# Nanobody replacements against a bacterial polymerase nucleotidyl transferase domain-containing protein

The target is a bacterial polymerase nucleotidyl transferase domain-containing protein.

Target sequence: MLTSGEILTFLRNNKLTLKNKYFVTEIGLFGSFARDEQNENSDIDFLVIFEPDTPDLYSVEKELKEYLKNHFNREVDISAKKWINPVFKPLILKEAVYA

Starting nanobody, numbered sequentially along the chain: QVQLQESGGGLVQPGGSLRLSCIASGRTFGLLVMGWFRQVPGKERTFVSGIGLYTGSTYYVNSVKGRFTISRDRAKNTVYLQMNSLKPEDTAVYYCAALDIKSGIMYWGQGTQVTVSS

Predicted starting complex, target first:
Amino acid sequence: MLTSGEILTFLRNNKLTLKNKYFVTEIGLFGSFARDEQNENSDIDFLVIFEPDTPDLYSVEKELKEYLKNHFNREVDISAKKWINPVFKPLILKEAVYA
Amino acid sequence: QVQLQESGGGLVQPGGSLRLSCIASGRTFGLLVMGWFRQVPGKERTFVSGIGLYTGSTYYVNSVKGRFTISRDRAKNTVYLQMNSLKPEDTAVYYCAALDIKSGIMYWGQGTQVTVSS
């Protein structure tokens, strides 16, 4: 069964691709995988910070989602932090496990 | 869709205590953080305290630090705000808030009045 350790290892090994192709500055894992509560059908929940002023962020996020989905062969969700109320940001950062 | 229901507001003398509760119901799976904001008439809502639903990490504005304690009961999908050593400047409508990280939607309760008066 897929583990958070395996996911984080992949992310760490591919940080240059994530940065250069997908404009990712930080990426973390939240949800069931971050809590070690996943099962064989669990979606992978990623929390992502993109470079400031990333052009066409919708398309970038979609391409990143497909990249991760193709590698892990399961549904993934990308949550970008750009839209989040800044007062909650410190708490949100503590809820994720980062690569 | 998430619904938040606050309770525990009321009238109290300076130095007194109140405990606010916020029960989350509906599709709560995507909620990552919850917290409390407060609003004085004619002013914008301001942050009071928040808690991470998975780690239990807490955060407080300086004006309430040491007097207010936020906590959660994961089994009941409930967040509490214990308010001690209340001052007249704590008088406000207190709103529970929750963030669904997947949708980016911030959910709000109806508000509960806290009045601190001699």

Every structure here, and every gain, loss or lack of effect, is a computational estimate rather than a measurement.

## G35R and I101L

Combining G35R in CDR1 with I101L in CDR3 is predicted to be strongly deleterious. In the starting nanobody, G35 only grazes target F88, while I101 lies against target F30, L47, I84 and I92 and makes a backbone hydrogen bond to target S79. The new design has no reliable pose. Arginine may be hard to accommodate beside a hydrophobic ring, but the two effects cannot be separated. The starting nanobody remains the current lead.

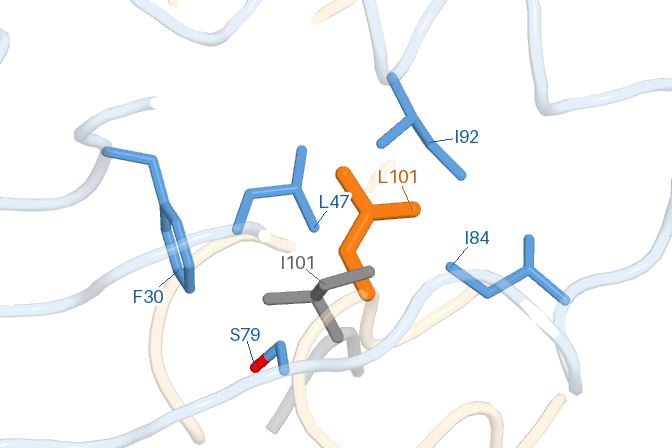
I101L laid onto the earlier pose, with the old side chain gray, the new one orange and target F30, L47, S79, I84 and I92 blue. Throughout, dashed lines are the polar contacts of just the one model drawn; some don't hold up in repeat predictions, and the text doesn't count them.

## I51K

I51K, in CDR2, is predicted to be deleterious. The isoleucine has only marginal contact with target L91, and the lysine design cannot be placed with confidence. So small a contact explains little; the isoleucine may instead help support its own loop.

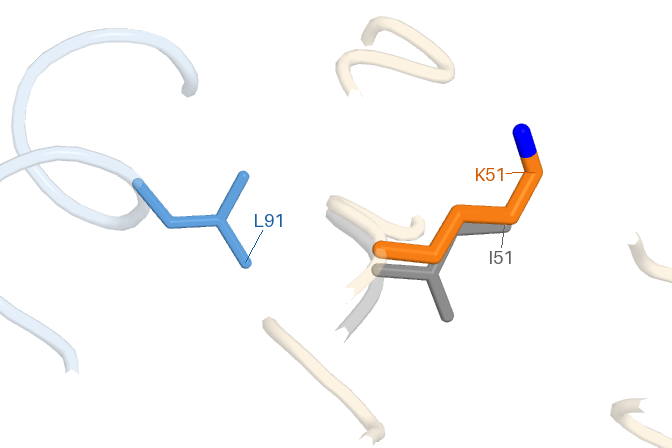
I51K beside target L91.

## T55S

The CDR2 replacement T55S is predicted to be neutral and is not carried forward. Serine keeps both the backbone and side-chain hydrogen bonds to target E95. Threonine's packing against E95 is lost, as is that of binder L32 against target I92, while binder R74 no longer sits near the like-charged target R35. The hydroxyl seems to matter more here than the methyl group.

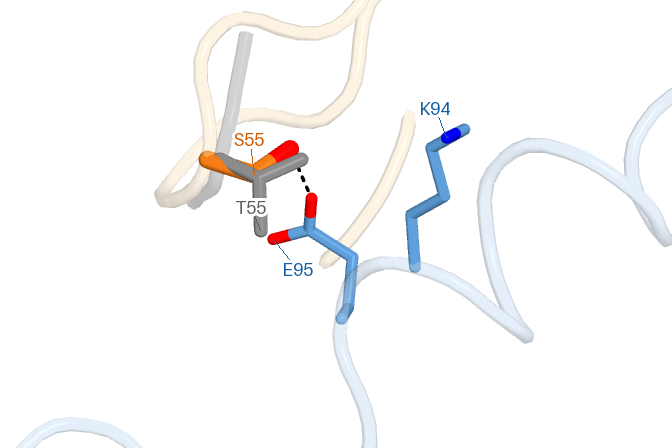
T55S with target K94 and E95.

## Y54P

A deleterious effect is predicted for Y54P in CDR2. The tyrosine rests against target R35 and forms a backbone hydrogen bond to target E95. No dependable pose emerges with proline, which restricts the backbone and lacks an amide hydrogen, so it may disrupt the loop's bonding to E95.

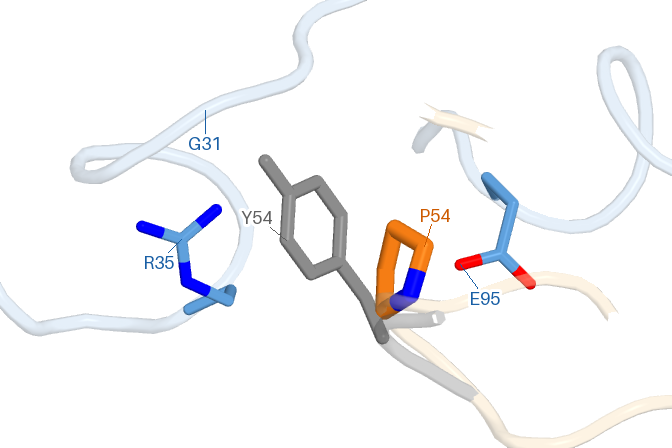
Y54P laid onto the earlier pose, with target G31, R35 and E95.

## Y54D, G104N and M106Q

Together, Y54D in CDR2 and G104N and M106Q in CDR3 are predicted to be beneficial, and this design becomes the current lead. D54 keeps the tyrosine's contacts and adds a salt bridge to target R35, though it also brings a negative charge near target E95. Where G104 has no steady contact, N104 lies against target W83 and hydrogen-bonds to its backbone. Q106 retains methionine's packing with target N85 and F88 and adds a hydrogen bond to N85. Each replacement gains a polar interaction, so any of them could contribute.

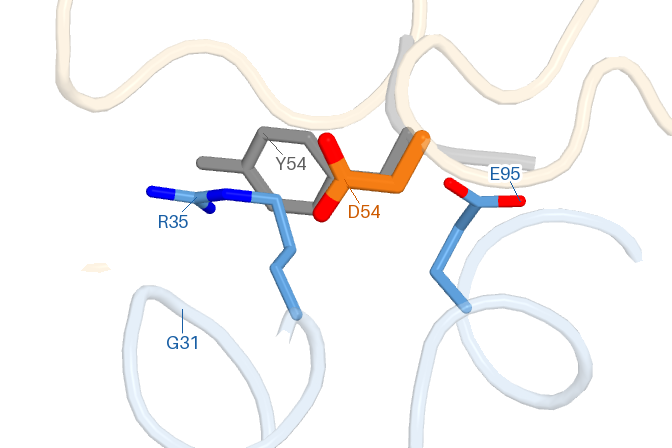
Y54D with target G31, R35 and E95.

## F29S, N104G and Q106E

F29S in CDR1, with N104G and Q106E in CDR3, is predicted to be strongly deleterious. Binder F29 has no steady target contact, and the new complex is too uncertain to interpret. Glycine removes the side chain that meets target W83, while glutamate puts a charge where Q106 touches target N85 and F88. Either could be costly.

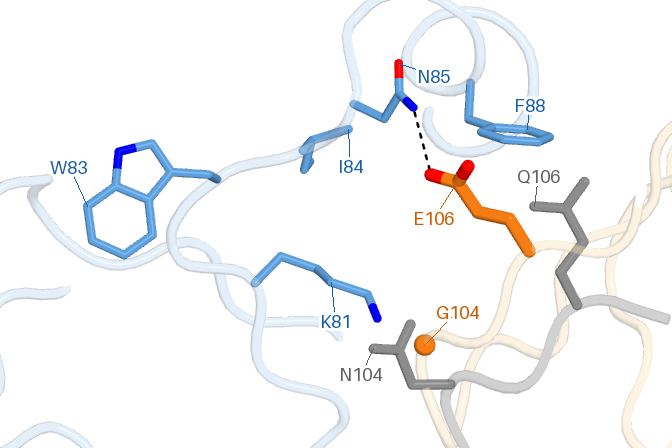
Q106E and N104G with target K81, W83, I84, N85 and F88.

## D54L, T55R and N104G

The prediction for D54L, T55R and N104G is strongly deleterious, with no trustworthy pose. Leucine cannot form the salt bridge to target R35, and glycine gives up the side-chain contact with target W83. Arginine might in principle pair with target E95, but it is far longer than the threonine that hydrogen-bonds there.

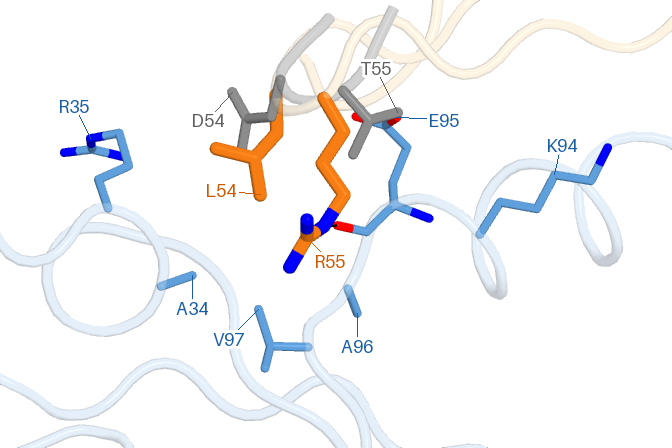
D54L and T55R near target R35, K94 and E95.

## Y59V, N104I and Q106T

Y59V in CDR2, combined with N104I and Q106T, is predicted to be strongly deleterious. In the current lead these positions meet target L91, W83 and N85/F88, respectively; their new contacts are unresolved. Valine and threonine may be too short to reach, and isoleucine cannot supply asparagine's side-chain hydrogen bond.

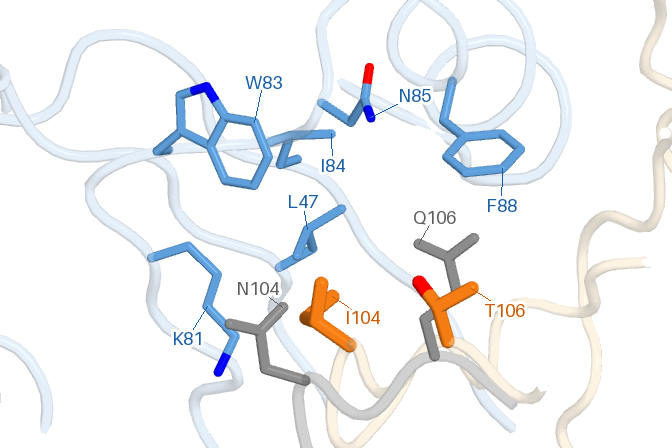
N104I and Q106T near target W83, N85 and F88.

## D54L, T55S and N104G

As a set, D54L, T55S and N104G are predicted to be strongly deleterious, and the design finds no convincing placement. Since T55S alone is neutral in the starting nanobody, suspicion falls on removing the side chains that engage target R35 and W83. These two losses are not tested separately.

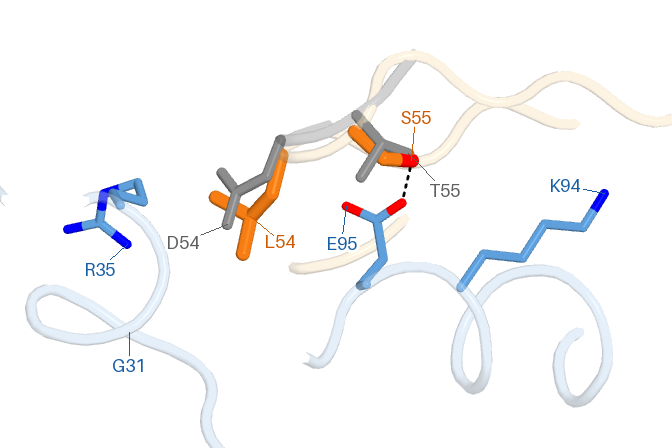
D54L and T55S with target G31, R35, K94 and E95.

## Y59M

Y59M is predicted to be beneficial and joins the current lead. Tyrosine contacts only target L91, whereas methionine reaches V87, P90 and L91 on the same helical stretch. Its flexible, nonpolar chain probably follows this surface better than a rigid ring. CDR3 also adjusts: binder I101 trades target I84 for W83, and binder N104 gains contact with I84 but loses its hydrogen bond to W83.

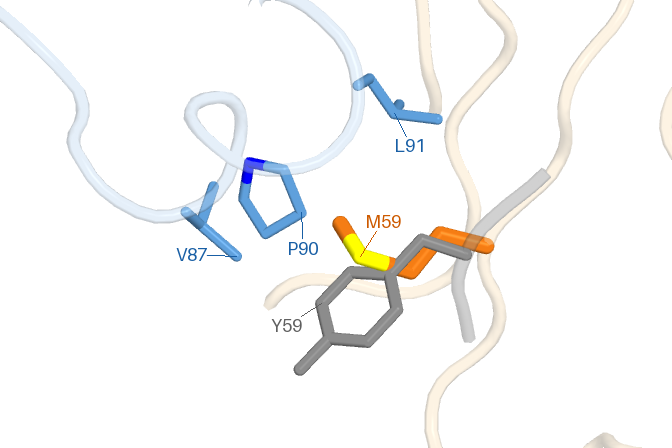
Y59M with target V87, P90 and L91.

## G35Y

On its own, G35Y is predicted to be deleterious. Unlike glycine, tyrosine packs against target F88 and L91 and hydrogen-bonds to the F88 backbone. However, binder L32 loses target I92, binder V33 loses F88, and binder I101 shifts from target W83 toward L47 and K81. Making room for the ring may cost this design more than the new contacts return.

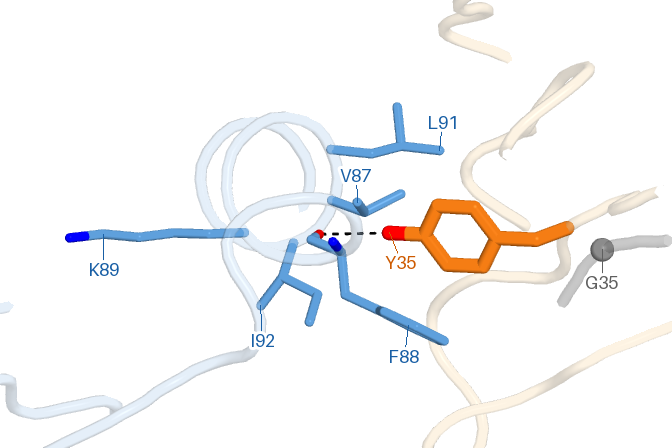
G35Y with target V87, F88, K89, L91 and I92.

## L32N and G52H

Pairing L32N in CDR1 with G52H in CDR2 is predicted to be strongly deleterious. L32 lies against target F30, I92 and E95, while G52 just brushes target L91 and E95. Without a reliable new pose the cause is uncertain, but histidine may crowd a place that has room only for glycine.

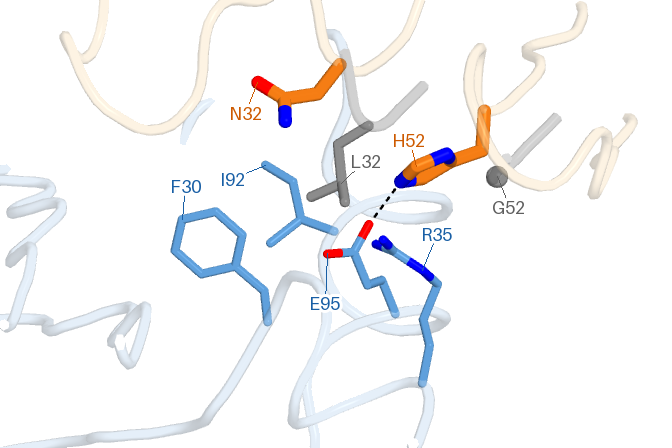
L32N and G52H with target F30, R35, I92 and E95.

## G50S and L53K

The CDR2 pair G50S and L53K is predicted to be strongly deleterious and leaves the binding mode undefined. In the current lead, G50 skims target L91 and L53 makes a backbone hydrogen bond to target E95. Lysine could make the same backbone bond, so the contacts offer no clear explanation; a change in loop shape is possible.

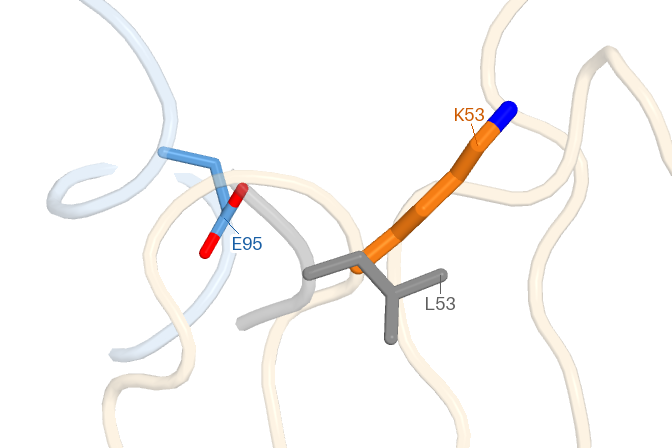
L53K beside target E95.

## L32W, I51Y and L53I

A strongly deleterious outcome is predicted for L32W, I51Y and L53I. The original residues sit by target F30, L91, I92 and E95, and their successors cannot be located reliably. Two large aromatics and a β-branched residue may distort the way CDR1 and CDR2 fit around E95.

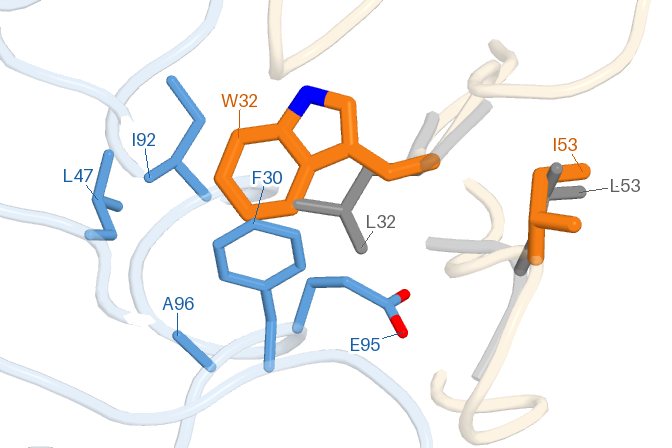
L32W and L53I near target F30, I92 and E95.

## G52A and S57G

G52A with S57G, both in CDR2, is predicted to be strongly deleterious. G52 lies close to target L91 and E95, and S57 rests on target K94; the new design gives no credible pose. Even a methyl group may be too much at position 52, although glycine at 57 could also loosen the loop.

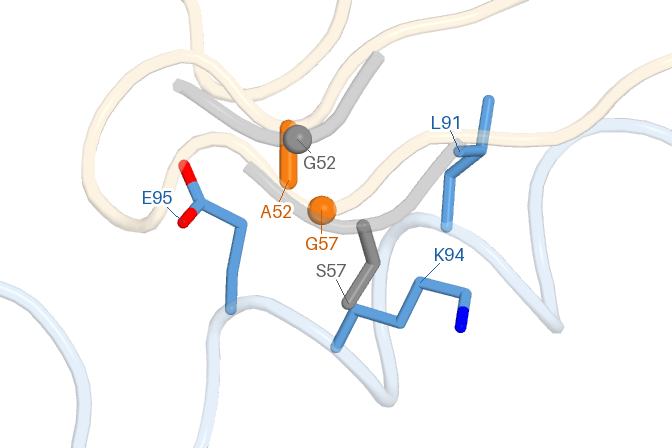
G52A and S57G with target L91, K94 and E95.

## G35L and I101L

G35L plus I101L is predicted to be deleterious. L35 gains packing against target F88, but the binder's L32 loses target I92, V33 loses F88 and F37 loses V87. L101 exchanges isoleucine's packing with target F30, S79, W83 and I92 for contact with L47 and a backbone hydrogen bond to S79. Gains elsewhere, including binder F47 and M59 reaching F88, apparently do not compensate.

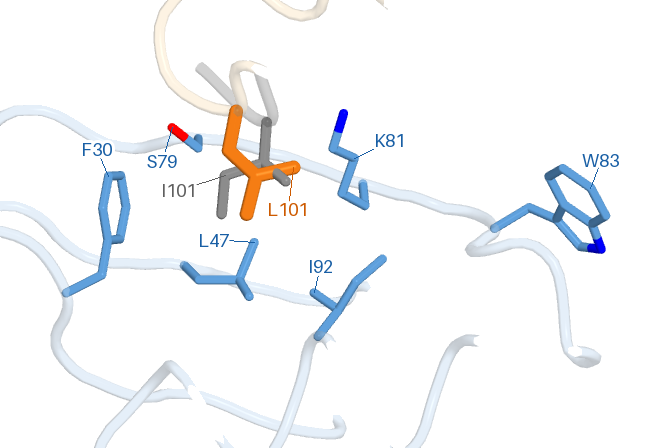
I101L with target F30, L47, S79, K81, W83 and I92.

## L32N, T55S and L99V

L32N, T55S and L99V, one in each CDR, are predicted to be beneficial, and all three enter the current lead. Each position actually packs less. N32 only grazes target F30 and E95, S55 keeps just the hydrogen bonds to E95, and V99 holds target F88 but loses I92. Elsewhere, binder F47 gains F88, and binder K102 leaves target F30, adding a salt bridge to target D43 and packing against D77. The benefit may come from the whole interface settling differently.

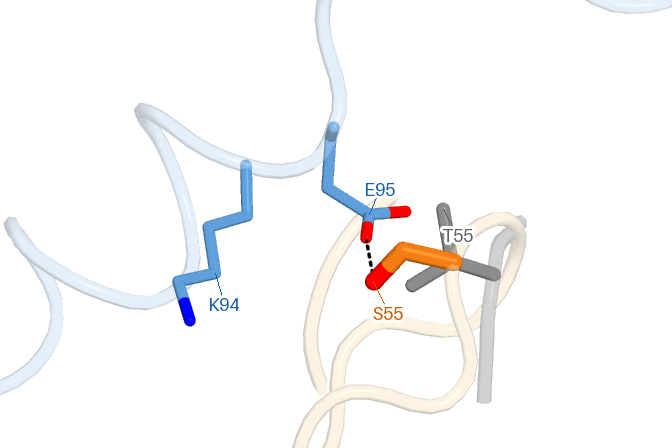
T55S with target K94 and E95.

## F29S and G35Y

The CDR1 pair F29S and G35Y is predicted to be beneficial, and this design takes over as the current lead. S29 gives up a faint contact with target R35. Binder Y35 again packs against target F88 and L91 and hydrogen-bonds to the F88 backbone. The binder's V33 and F47 lose F88, and F47 also loses target V87, while M59 gains target K94 and V99 gains target I92.

G35Y alone is deleterious in an earlier lead. The smaller residues now at binder positions 32 and 99 may let the ring fit, though a contribution from F29S cannot be excluded.

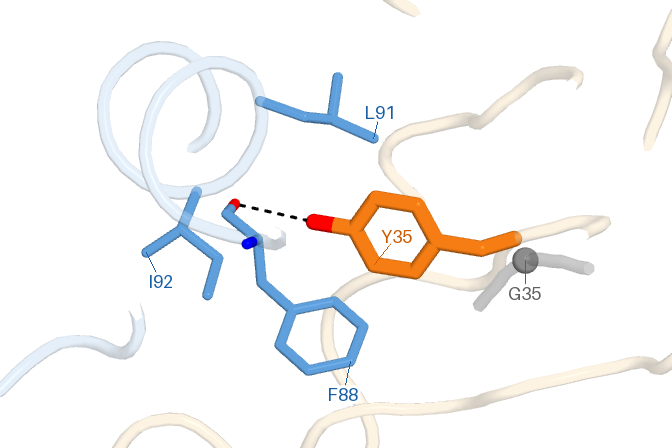
G35Y with target F88, L91 and I92.

## V33L and Y35D

V33L and Y35D, in CDR1, are predicted to be strongly deleterious and are not kept. L33 retains valine's contacts with target L91, I92 and E95 and adds F88. D35 still touches F88 but loses the hydrogen bond and the contact with L91, and binder M59 and V99 lose target K94 and I92, respectively. A carboxylate against this hydrophobic patch is a plausible cause, although V33L is not tested alone.

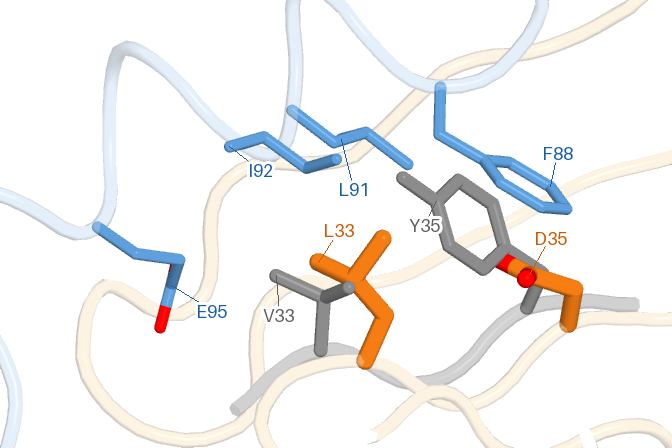
V33L and Y35D with target F88, L91, I92 and E95.

## F29S, L32N, G35Y, Y54D, T55S, Y59M, L99V, G104N and M106Q

The best design overall carries these nine replacements, which together are predicted to be strongly beneficial relative to the starting nanobody. Its interface is modelled with confidence.

Final sequence: QVQLQESGGGLVQPGGSLRLSCIASGRTSGLNVMYWFRQVPGKERTFVSGIGLDSGSTMYVNSVKGRFTISRDRAKNTVYLQMNSLKPEDTAVYYCAAVDIKSNIQYWGQGTQVTVSS

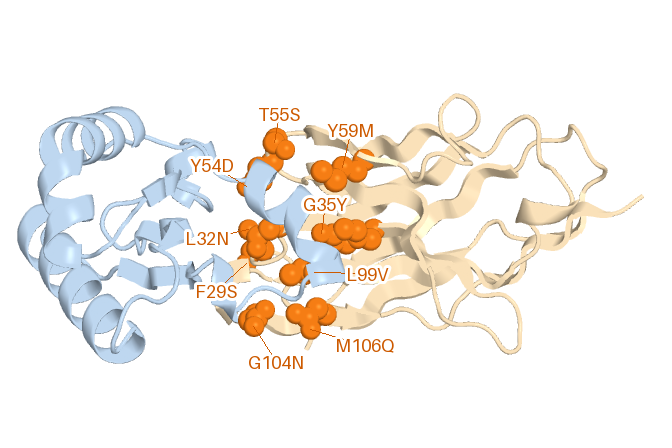
The whole final complex, with the target pale blue, the binder pale orange and side chains that differ from the start as orange spheres.

The predictions favor nonpolar cover for the target's helical patch of V87, F88, P90, L91 and I92. Binder V33, Y35, F37, M59, V99 and W108 supply it, with I101 spanning target I92 and F30 and uncharged Q106 also resting on F88. Flexible methionine is preferred to tyrosine at binder position 59. Tyrosine at 35 adds packing and a hydrogen bond, but is favored only alongside other replacements.

Around that patch, the favored designs offer matching polar groups. Binder D54 pairs with target R35, and binder K102 with target D43 and D77. Target E95 is held by backbone hydrogen bonds from binder positions 53 to 55 and by a small hydroxyl side chain at 55.

The predictions argue against lysine at binder position 51 and proline at 54. They also disfavor designs that put a charge at 35, enlarge G50 or G52, change I101 to leucine or give up N104, although each of these is seen only in combination with other replacements.